Interviewer: What is the target, and where does the binder sit on it?

Designer: It is a YbjN domain-containing protein from Alphaproteobacteria. The binder, an antibody Fv, covers a set of strands, their acidic loops and a neighboring helical patch rich in aromatic residues. Every structure and outcome here comes from prediction, and nothing has been measured.

Interviewer: The target sequence is: MRALLSDLENNNFNPLDLIEDIVVSNDWPHNRADSNTLYVEVGGEWCDYQLTLAWSNDHKLLQYTWTYNIKVPMKKYNTLYALLNKINLNISSGHFELWVDEGYLMYRNSLISFDYSSITPEKIEYILSSSLADCDKYYPTFQFLLWGDKTPSQAIEASLLETQGEA

The starting antibody is: VH: QVQLVQSGAEVKKPGASVKVSCKGSGYRFRTGYIHWVRQAPGQRLEWIGEIFPLVSIAKYNQKFKGRVTLTVDISASTAYMELSSLRSEDTAVYYCARPGRGFRRIIEIWGQGTLVTVSS VL: DVVMTQSPLSLPVTPGEPASISCRSSQSVLNGFGTNYLNWYLQKPGQSPQLLIYGASYRASGVPDRFSGSGSGTDFTLKISRVEAEDVGVYYCMQNYELPYTFGQGTKVEIK

The predicted pose of the binder on its target:
């Protein structure tokens, strides 16, 4: 296994090159900061996100982070932690977290692949659209907690009513 | 077709209040901020504040502190701006605006404007 | 508040000529991800503002390619490669980096 992974590491594959091609073809605002870091701005259902894609060639790991355009008030940190635990128990992949030093709410996940030929545009689109859907799903919940004067449980209940009770 | 349609022109005396309406159509009213911007004759555009309809939370330009109130009526797909204690320098065209179909940070769709005249 | 300063404030042009408008912010409007929170609007006589450019350099939908934006951080430029008669009006830069959002003084573009 380690020898096979070492051979794949010498292949010089970088999935950020593939992703950048997708982003350029869709005319999405982006910034290729270096060979291992791509920033993309993505419009969601409720808000805009900063998508950070980081490639680790040593671990063959693509980390993707969706940062909400939400600066969390410090007085809300403890109640947010409780909400994050409840949400994270109910999602099957990735996690939501607070970037405490900057106060930004984010979703983070990783893709590990030792077979570079299996990383395709379709797979990348799937993981990004799936994770974006999770971010959009919970955006109202975060808004109710942070600005709507709701407890964690109330915020979850309120967001279900607002998203299901369209009309 | 995303549209914002505002209420008609108003003439007010100093010290009165005015309430301008902004009806949105062609989109999910909950999904974007409604911004309010004014323009006095011959002057630059001036941002008054914004409201997020989903949670009915508004943020204001401090210049208008205590005089402006932003509200929404979700069922009517309508945003309101109320400006109190009117002064002659409040004479301006008042616009509501919102994001287009792209990024939410980008103010793209504008109402037609509502002239508010404050004169004695 | 972030102060937006435009130059020139008046710009008479001949149709077919290029035009260039400068905008300077009192602080950087560039975020940590490389996004410039700088937009350009045109207000034609008697009309509401119309978005031309967002994010310093991205054209809004339906805006002709004779309009282009450039710059980063504190210094920004709007260019019109060949001015047409329909381009007359007042051009504003606007920052949406921090509240309150603020506009420049405007640059009145008119035909000589």
């Amino acid at each position: 296994m380690r020898a096979l992974l070492s051979d794949l590491e010498n292949n010089n594959f970088n999935p950020l090159d593939l992703i950048e091609d997708i982003v350029v073809s869709n005319d999405w605002p982006h910034n290729r900061a270096d060979s291992n870091t791509l920033y993309v701005e993505v419009g969601g259902e409720w808000c805009d996100y900063q998508l950070t894609l980081a490639w680790s060639n040593d671990h063959k790991l693509l980390q993707y982070t969706w940062t909400y355009n939400i600066k969390v008030p410090m007085k809300k940190y403890n109640t947010l932690y409780a909400l994050l635990n409840k949400i994270n128990l109910n999602i099957s992949s990735g996690h939501f977290e607070l970037w405490v030093d900057e106060g930004y709410l984010m979703y983070r996940n990783s893709l590990i692949s030792f077979d570079y030929s299996s990383i395709t545009p379709e797979k990348i689109e799937y993981i990004l659209s799936s994770s974006l859907a999770d971010c959009d799903k919970y955006y109202p919940t975060f808004q109710f907690l942070l600005w709507g004067d709701k407890t964690p449980s109330q915020a979850i209940e309120a967001s279900l009513l607002e998203t299901q009770g369209e009309a | 077709q995303v549209q914002l349609v505002q209420s008609g022109a108003e003439v007010k005396k100093p010290g009165a209040s005015v309430k301008v309406s902004c009806k949105g159509s062609g989109y999910r009213f909950r999904t974007g901020y409604i911004h309010w911007v004014r323009q006095a004759p011959g002057q630059r555009l001036e941002w008054i504040g914004e409201i997020f309809p989903l949670v009915s939370i508004a943020k204001y330009n401090q210049k208008f502190k205590g005089r402006v109130t932003l509200t929404v009526d979700i069922s009517a797909s309508t945003a309101y701006m109320e400006l109190s204690s009117l002064r002659s320098e409040d004479t301006a065209v008042y616009y509501c605006a919102r994001p287009g179909r792209g990024f939410r940070r980008i103010i793209e769709i504008w109402g037609q404007g509502t002239l508010v005249t404050v004169s004695s | 508040d972030v102060v937006m300063t435009q130059s020139p404030l008046s710009l008479p042009v001949t149709p077919g000529e290029p035009a260039s408008i400068s905008c300077r912010s009192s602080q950087s409007v560039l975020n940590g991800f490389g996004t410039n929170y700088l937009n350009w609007y045109l207000q034609k006589p008697g009309q509401s503002p119309q978005l031309l450019i967002y994010g310093a350099s991205y054209r809004a939908s339906g805006v002709p390619d004779r309009f282009s934006g450039s710059g980063s951080g504190t210094d920004f430029t709007l260019k019109i490669s060949r001015v047409e008669a329909e381009d007359v009006g007042v051009y504003y830069c606007m920052q949406n980096y921090e509240l309150p959002y603020t506009f420049g003084q405007g640059t009145k573009v008119e035909i000589k």

How do we tell the residues apart?

Designer: HC and LC mark the antibody's heavy and light chains, each numbered sequentially, and unlabelled residues are the target's. Each variant is compared with the parent, the best design so far.

Interviewer: What happens with asparagine in place of LC Tyr58, in CDR-L2?

Designer: Predicted binding is greatly reduced, so the tyrosine stays. Its ring rests against Pro29, a common pairing that a small polar amide probably cannot reproduce. The variant has no reliably modelled position on the target, so its new contacts are unknown.

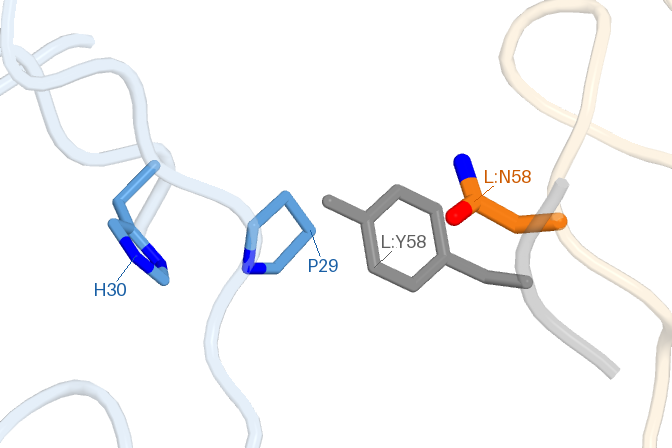
Asparagine in place of LC Tyr58 near Pro29 and His30, with the old side chain gray, the new one orange and target residues blue. Each close-up shows one of several predicted models, with close polar atoms joined by dashes; the discussion ignores those that don't recur across predictions.

Interviewer: And phenylalanine in place of LC Thr35, in CDR-L1?

Designer: This is a better predicted binder and becomes the parent. Threonine only grazes Glu41 and Gln50, whereas the ring lies against both, plus Pro29, His30, Tyr39 and Val40, apparently filling vacant space. LC Tyr37 also gains hydrogen bonds to Glu41 and Gln50.

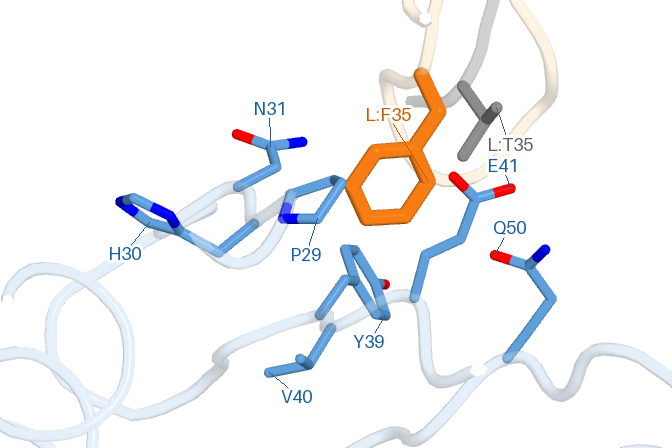
Phenylalanine in place of LC Thr35, among Pro29, His30, Tyr39, Glu41 and Gln50.

Interviewer: What about leucine in place of HC Arg30, in CDR-H1, with arginine in place of HC Gly102, in CDR-H3?

Designer: The modelled interface improves, and both swaps carry forward. HC position 30 trades a salt bridge with Glu162 for contact with Trp46 and Glu166, its backbone hydrogen bonding to the latter. Where glycine hardly met the target, the new arginine bonds to the backbone of Asp27. Either swap, or both, could be responsible.

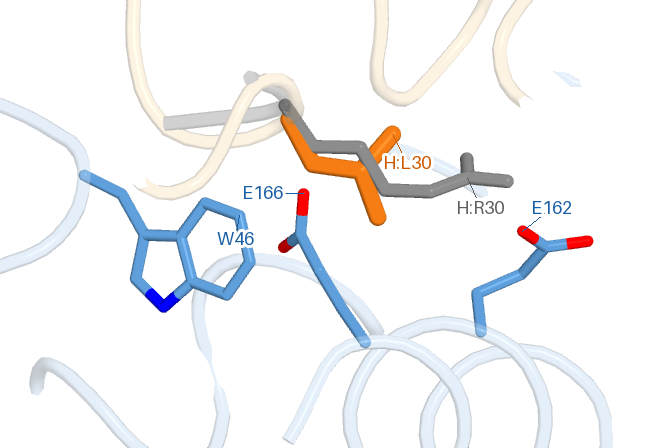
Leucine in place of HC Arg30, beside Trp46, Glu162 and Glu166.

Interviewer: Suppose arginine returns in place of HC Leu30, with phenylalanine in place of HC Arg104, in CDR-H3?

Designer: The pair is computed to be unfavorable and is dropped. The Glu162 salt bridge returns at the expense of leucine's contacts. Phenylalanine still lies along Trp46 and Cys47, but cannot donate arginine's hydrogen bonds to the backbone of Gly44 and Glu45. That loss may matter, though the swaps are not separated here.

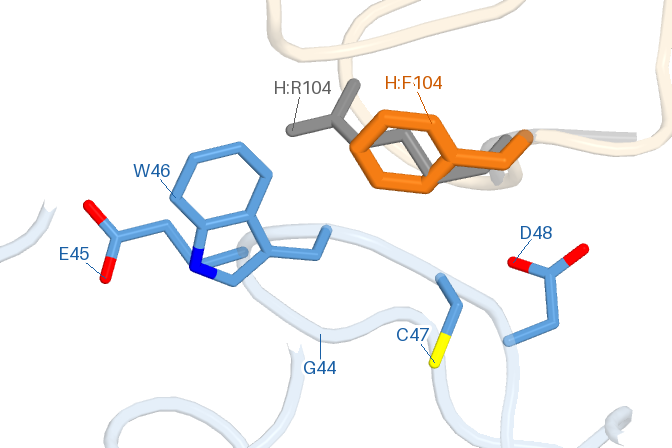
Phenylalanine in place of HC Arg104, along the loop from Gly44 to Asp48.

Interviewer: How does methionine fare in place of LC Phe33, in CDR-L1?

Designer: Predicted binding is essentially unchanged, so the parent stands. Methionine keeps the contacts with Tyr39 and Gln50 and the main-chain hydrogen bond to Asn31, suggesting that a flexible hydrophobic group can substitute for the ring.

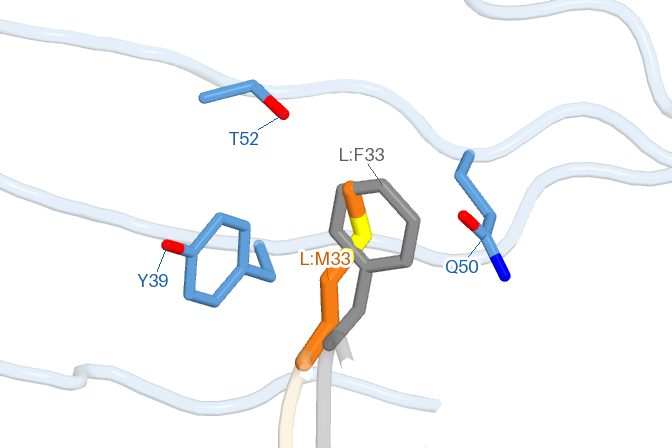
Methionine in place of LC Phe33, near Tyr39, Gln50 and Thr52.

Interviewer: And asparagine in place of HC Phe103, in CDR-H3?

Designer: That gives a poorer predicted binder, which is set aside. The ring spans Pro29, Glu41, Val42, Gly43 and Asp48, while asparagine merely brushes Glu41 and Asp48. It seems too short to cover this surface.

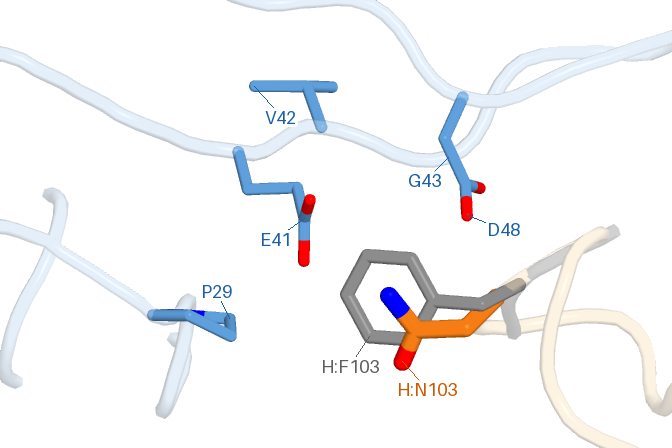
Asparagine in place of HC Phe103, with Pro29, Glu41, Val42, Gly43 and Asp48.

Interviewer: What of isoleucine in place of both HC Val55, in CDR-H2, and LC Gly32, in CDR-L1?

Designer: Predicted binding is improved, making this the new parent. HC Ile55 keeps valine's contacts with Gln143 and Phe144 and extends to Trp147. LC Ile32 meets Trp99 and Glu102, where glycine had no lasting contact, and neighboring LC Phe33 picks up Thr67 and Trp99. Extra nonpolar surface against tryptophans plausibly helps, but neither swap can be credited alone.

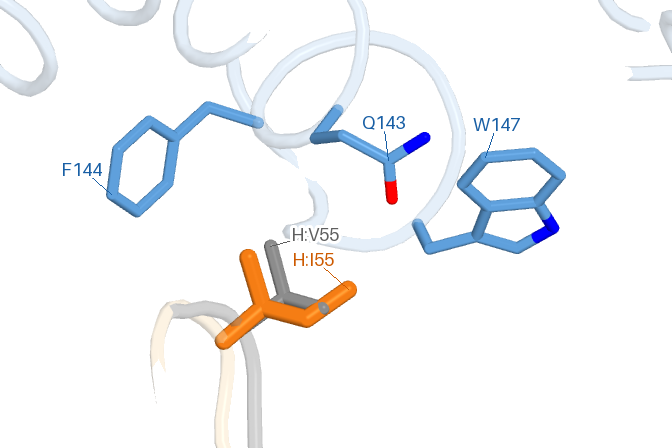
Isoleucine in place of HC Val55, beside Gln143, Phe144 and Trp147.

Interviewer: What does serine do in place of LC Phe33?

Designer: The modelled interface deteriorates, so phenylalanine remains. Serine still touches Tyr39 and forms a hydrogen bond to Gln50, but loses Thr67 and Trp99, and LC Ile32 loses its contacts too. Since methionine was tolerated in an earlier parent, hydrophobic bulk appears to be what counts, perhaps partly by supporting the neighbor.

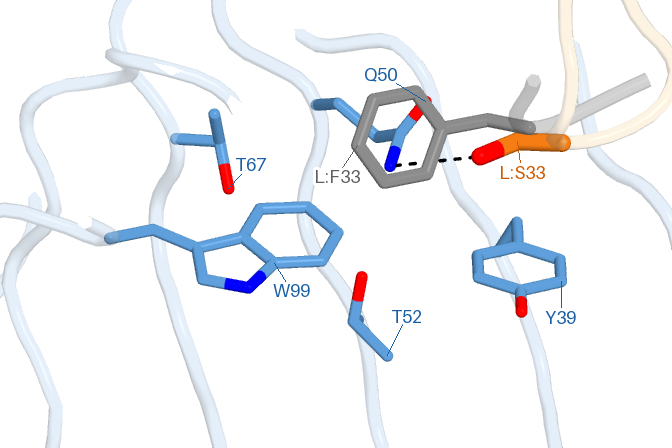
Serine in place of LC Phe33, near Tyr39, Gln50, Thr67 and Trp99.

Interviewer: How about alanine in place of HC Phe103, with phenylalanine in place of LC Tyr37, in CDR-L1?

Designer: Predicted binding is reduced, and neither is kept. Alanine reaches only Glu41 and Val42, while removing the tyrosine hydroxyl eliminates its bonds to Glu41 and Gln50. HC Arg102 and HC Arg104 also lose bonds to the target backbone, the latter gaining a salt bridge with Glu41. The cost cannot be divided between the swaps.

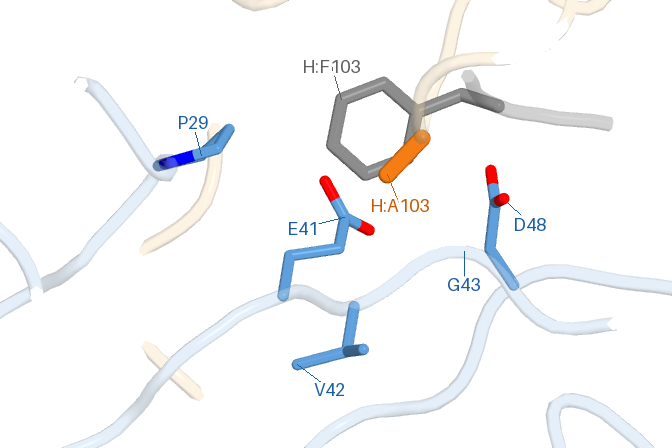
Alanine in place of HC Phe103, with Pro29, Glu41, Val42, Gly43 and Asp48.

Interviewer: And threonine in place of HC Arg105, in CDR-H3?

Designer: It is computed to be roughly neutral, and the parent is retained. The salt bridge to Glu41 disappears, but threonine keeps the main-chain bond to Asp48 and adds another hydrogen bond to that residue, which may compensate.

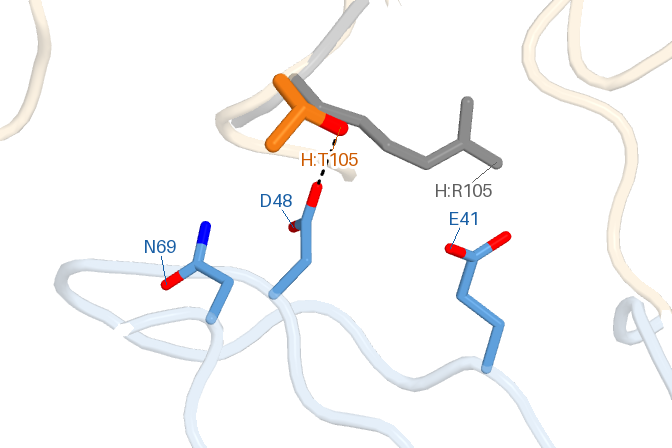
Threonine in place of HC Arg105, near Glu41, Asp48 and Asn69.

Interviewer: What follows from valine in place of HC Ile57, in CDR-H2?

Designer: Predicted binding hardly moves, and isoleucine stays. The shorter valine only skims Trp147, and hydrogen bonds from HC Arg102 to Asn26 and LC Tyr37 to Glu41 drop out. The contacts don't explain why this costs so little.

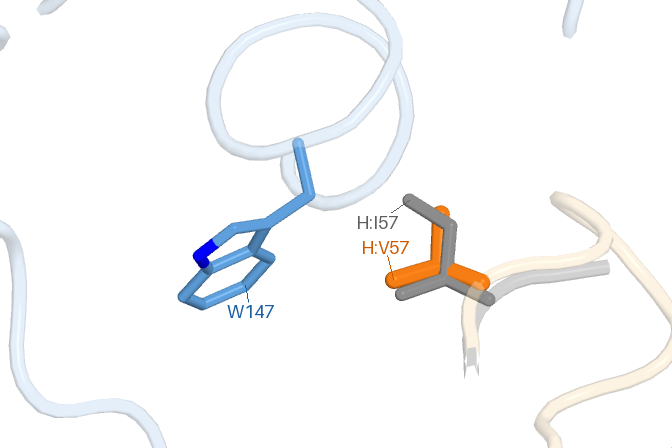
Valine in place of HC Ile57, beside Trp147.

Interviewer: And that same valine together with phenylalanine in place of HC Leu30?

Designer: The modelled interface is about as good as before, so neither is adopted. In this parent leucine has only marginal contact with Trp46. Phenylalanine settles against it, and valine here does reach Trp147. Closer contact at HC position 30 brings no evident gain in this pairing.

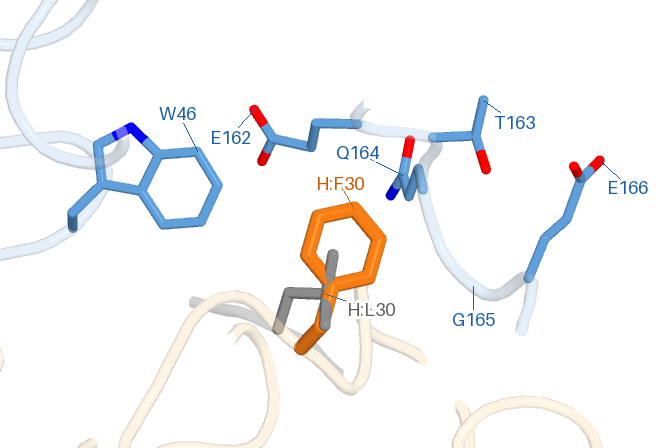
Phenylalanine in place of HC Leu30, near Trp46 and the stretch from Glu162 to Glu166.

Interviewer: What about tyrosine in place of LC Phe35, plus methionine in place of LC Tyr58?

Designer: This variant is a poorer predicted binder and is discarded. LC Tyr35 retains Pro29 and Glu41 but loses His30, Tyr39, Val40 and Gln50, and LC Tyr37 no longer bonds to Glu41. Methionine keeps contact with Pro29 and adds Asp27. The added hydroxyl may fit badly, though losing the ring at LC position 58 could also contribute.

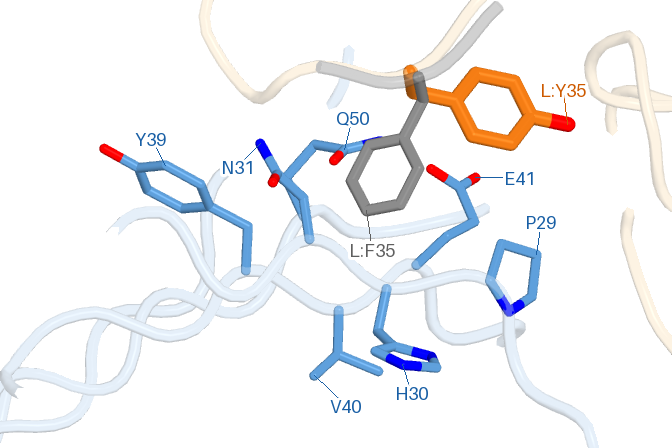
Tyrosine in place of LC Phe35, among Pro29, His30, Tyr39, Val40, Glu41 and Gln50.

Interviewer: How does phenylalanine do in place of HC Ile55?

Designer: Predicted binding stays about level, leaving the parent as it is. The ring keeps Gln143 and Phe144 and exchanges Trp147 for Tyr139 and Pro140, while HC Phe52 loses Gln143. The extra bulk seems mainly to redistribute contact along the helix.

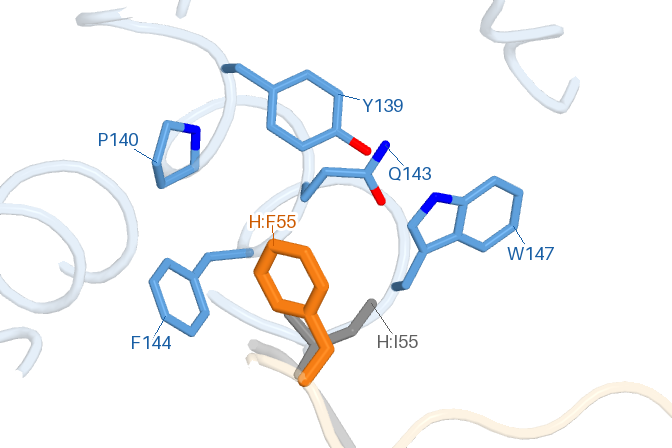
Phenylalanine in place of HC Ile55, with Tyr139, Pro140, Gln143, Phe144 and Trp147.

Interviewer: And lysine in place of HC Arg28, in CDR-H1?

Designer: It is a comparable predicted binder, so arginine stays. Arginine forms salt bridges with Glu45 and Glu166, lysine with Glu45 alone, which suggests the Glu166 bridge adds little.

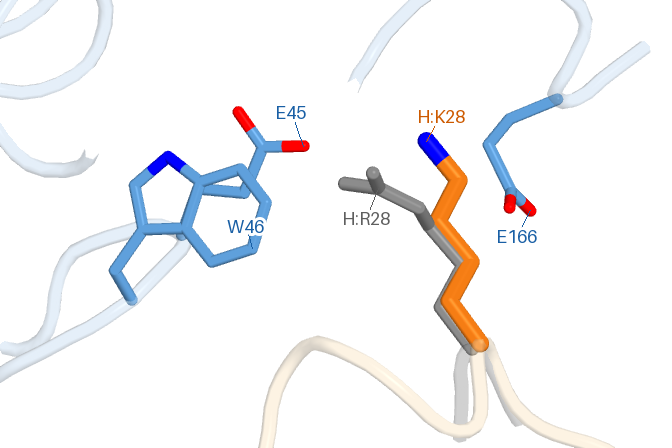
Lysine in place of HC Arg28, near Glu45, Trp46 and Glu166.

Interviewer: What happens with arginine in place of HC Phe103?

Designer: Predicted binding is practically unchanged, and the swap is not taken up. Of the ring's partners arginine keeps only Pro29, and HC Arg102 loses its bonds to Asn26 and Asp27, so contacts don't fully account for the result. Asparagine and alanine both miss Pro29, so reaching it may matter more than being aromatic.

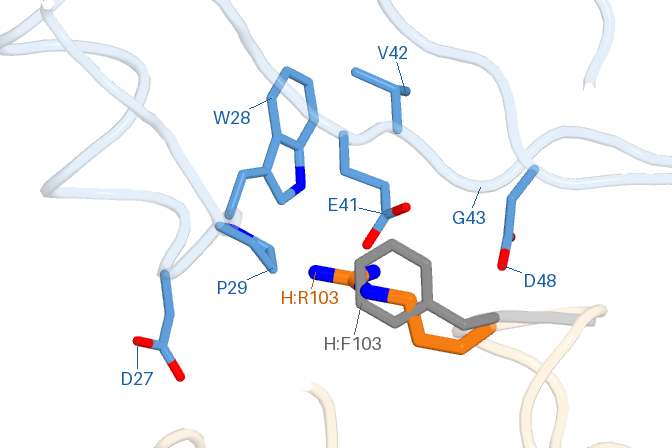
Arginine in place of HC Phe103, with Asp27, Pro29, Glu41 and Asp48.

Interviewer: Which design comes out best overall?

Designer: The one carrying HC Leu30, HC Ile55, HC Arg102, LC Ile32 and LC Phe35. It is a far better predicted binder than the start, and its interface is modelled with confidence. Its sequence is: VH: QVQLVQSGAEVKKPGASVKVSCKGSGYRFLTGYIHWVRQAPGQRLEWIGEIFPLISIAKYNQKFKGRVTLTVDISASTAYMELSSLRSEDTAVYYCARPGRRFRRIIEIWGQGTLVTVSS VL: DVVMTQSPLSLPVTPGEPASISCRSSQSVLNIFGFNYLNWYLQKPGQSPQLLIYGASYRASGVPDRFSGSGSGTDFTLKISRVEAEDVGVYYCMQNYELPYTFGQGTKVEIK

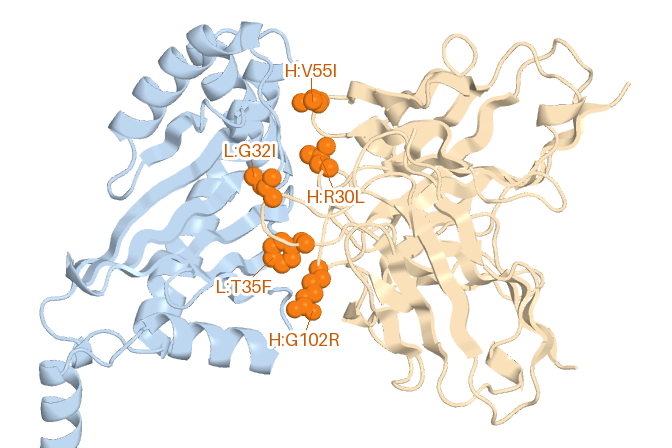
The whole final complex, with the target pale blue, the binder pale orange and side chains that differ from the start as orange spheres.

Interviewer: So what does this target want from a binder?

Designer: On the light chain, the predictions favor hydrophobic coverage: LC Phe35 across Pro29 and the strands, a bulky nonpolar residue at LC position 33, and LC Tyr58 against Pro29. HC position 103 appears to need a large side chain that also reaches that proline.

The favored design also sets LC Ile32 against Trp99 and HC Ile55 against the aromatic helix, with HC Arg102 and HC Arg104 bonding to loop backbone and LC Tyr37 to Glu41 and Gln50. Support for these comes from paired swaps, so it is less certain. There is more latitude at HC positions 28, 55, 57 and 105, which accept lysine, phenylalanine, valine and threonine respectively.

Above all, the predictions argue against small polar residues at LC positions 33 and 58 and HC position 103. Although the site is acidic, preserving that coverage appears to matter more than keeping every salt bridge.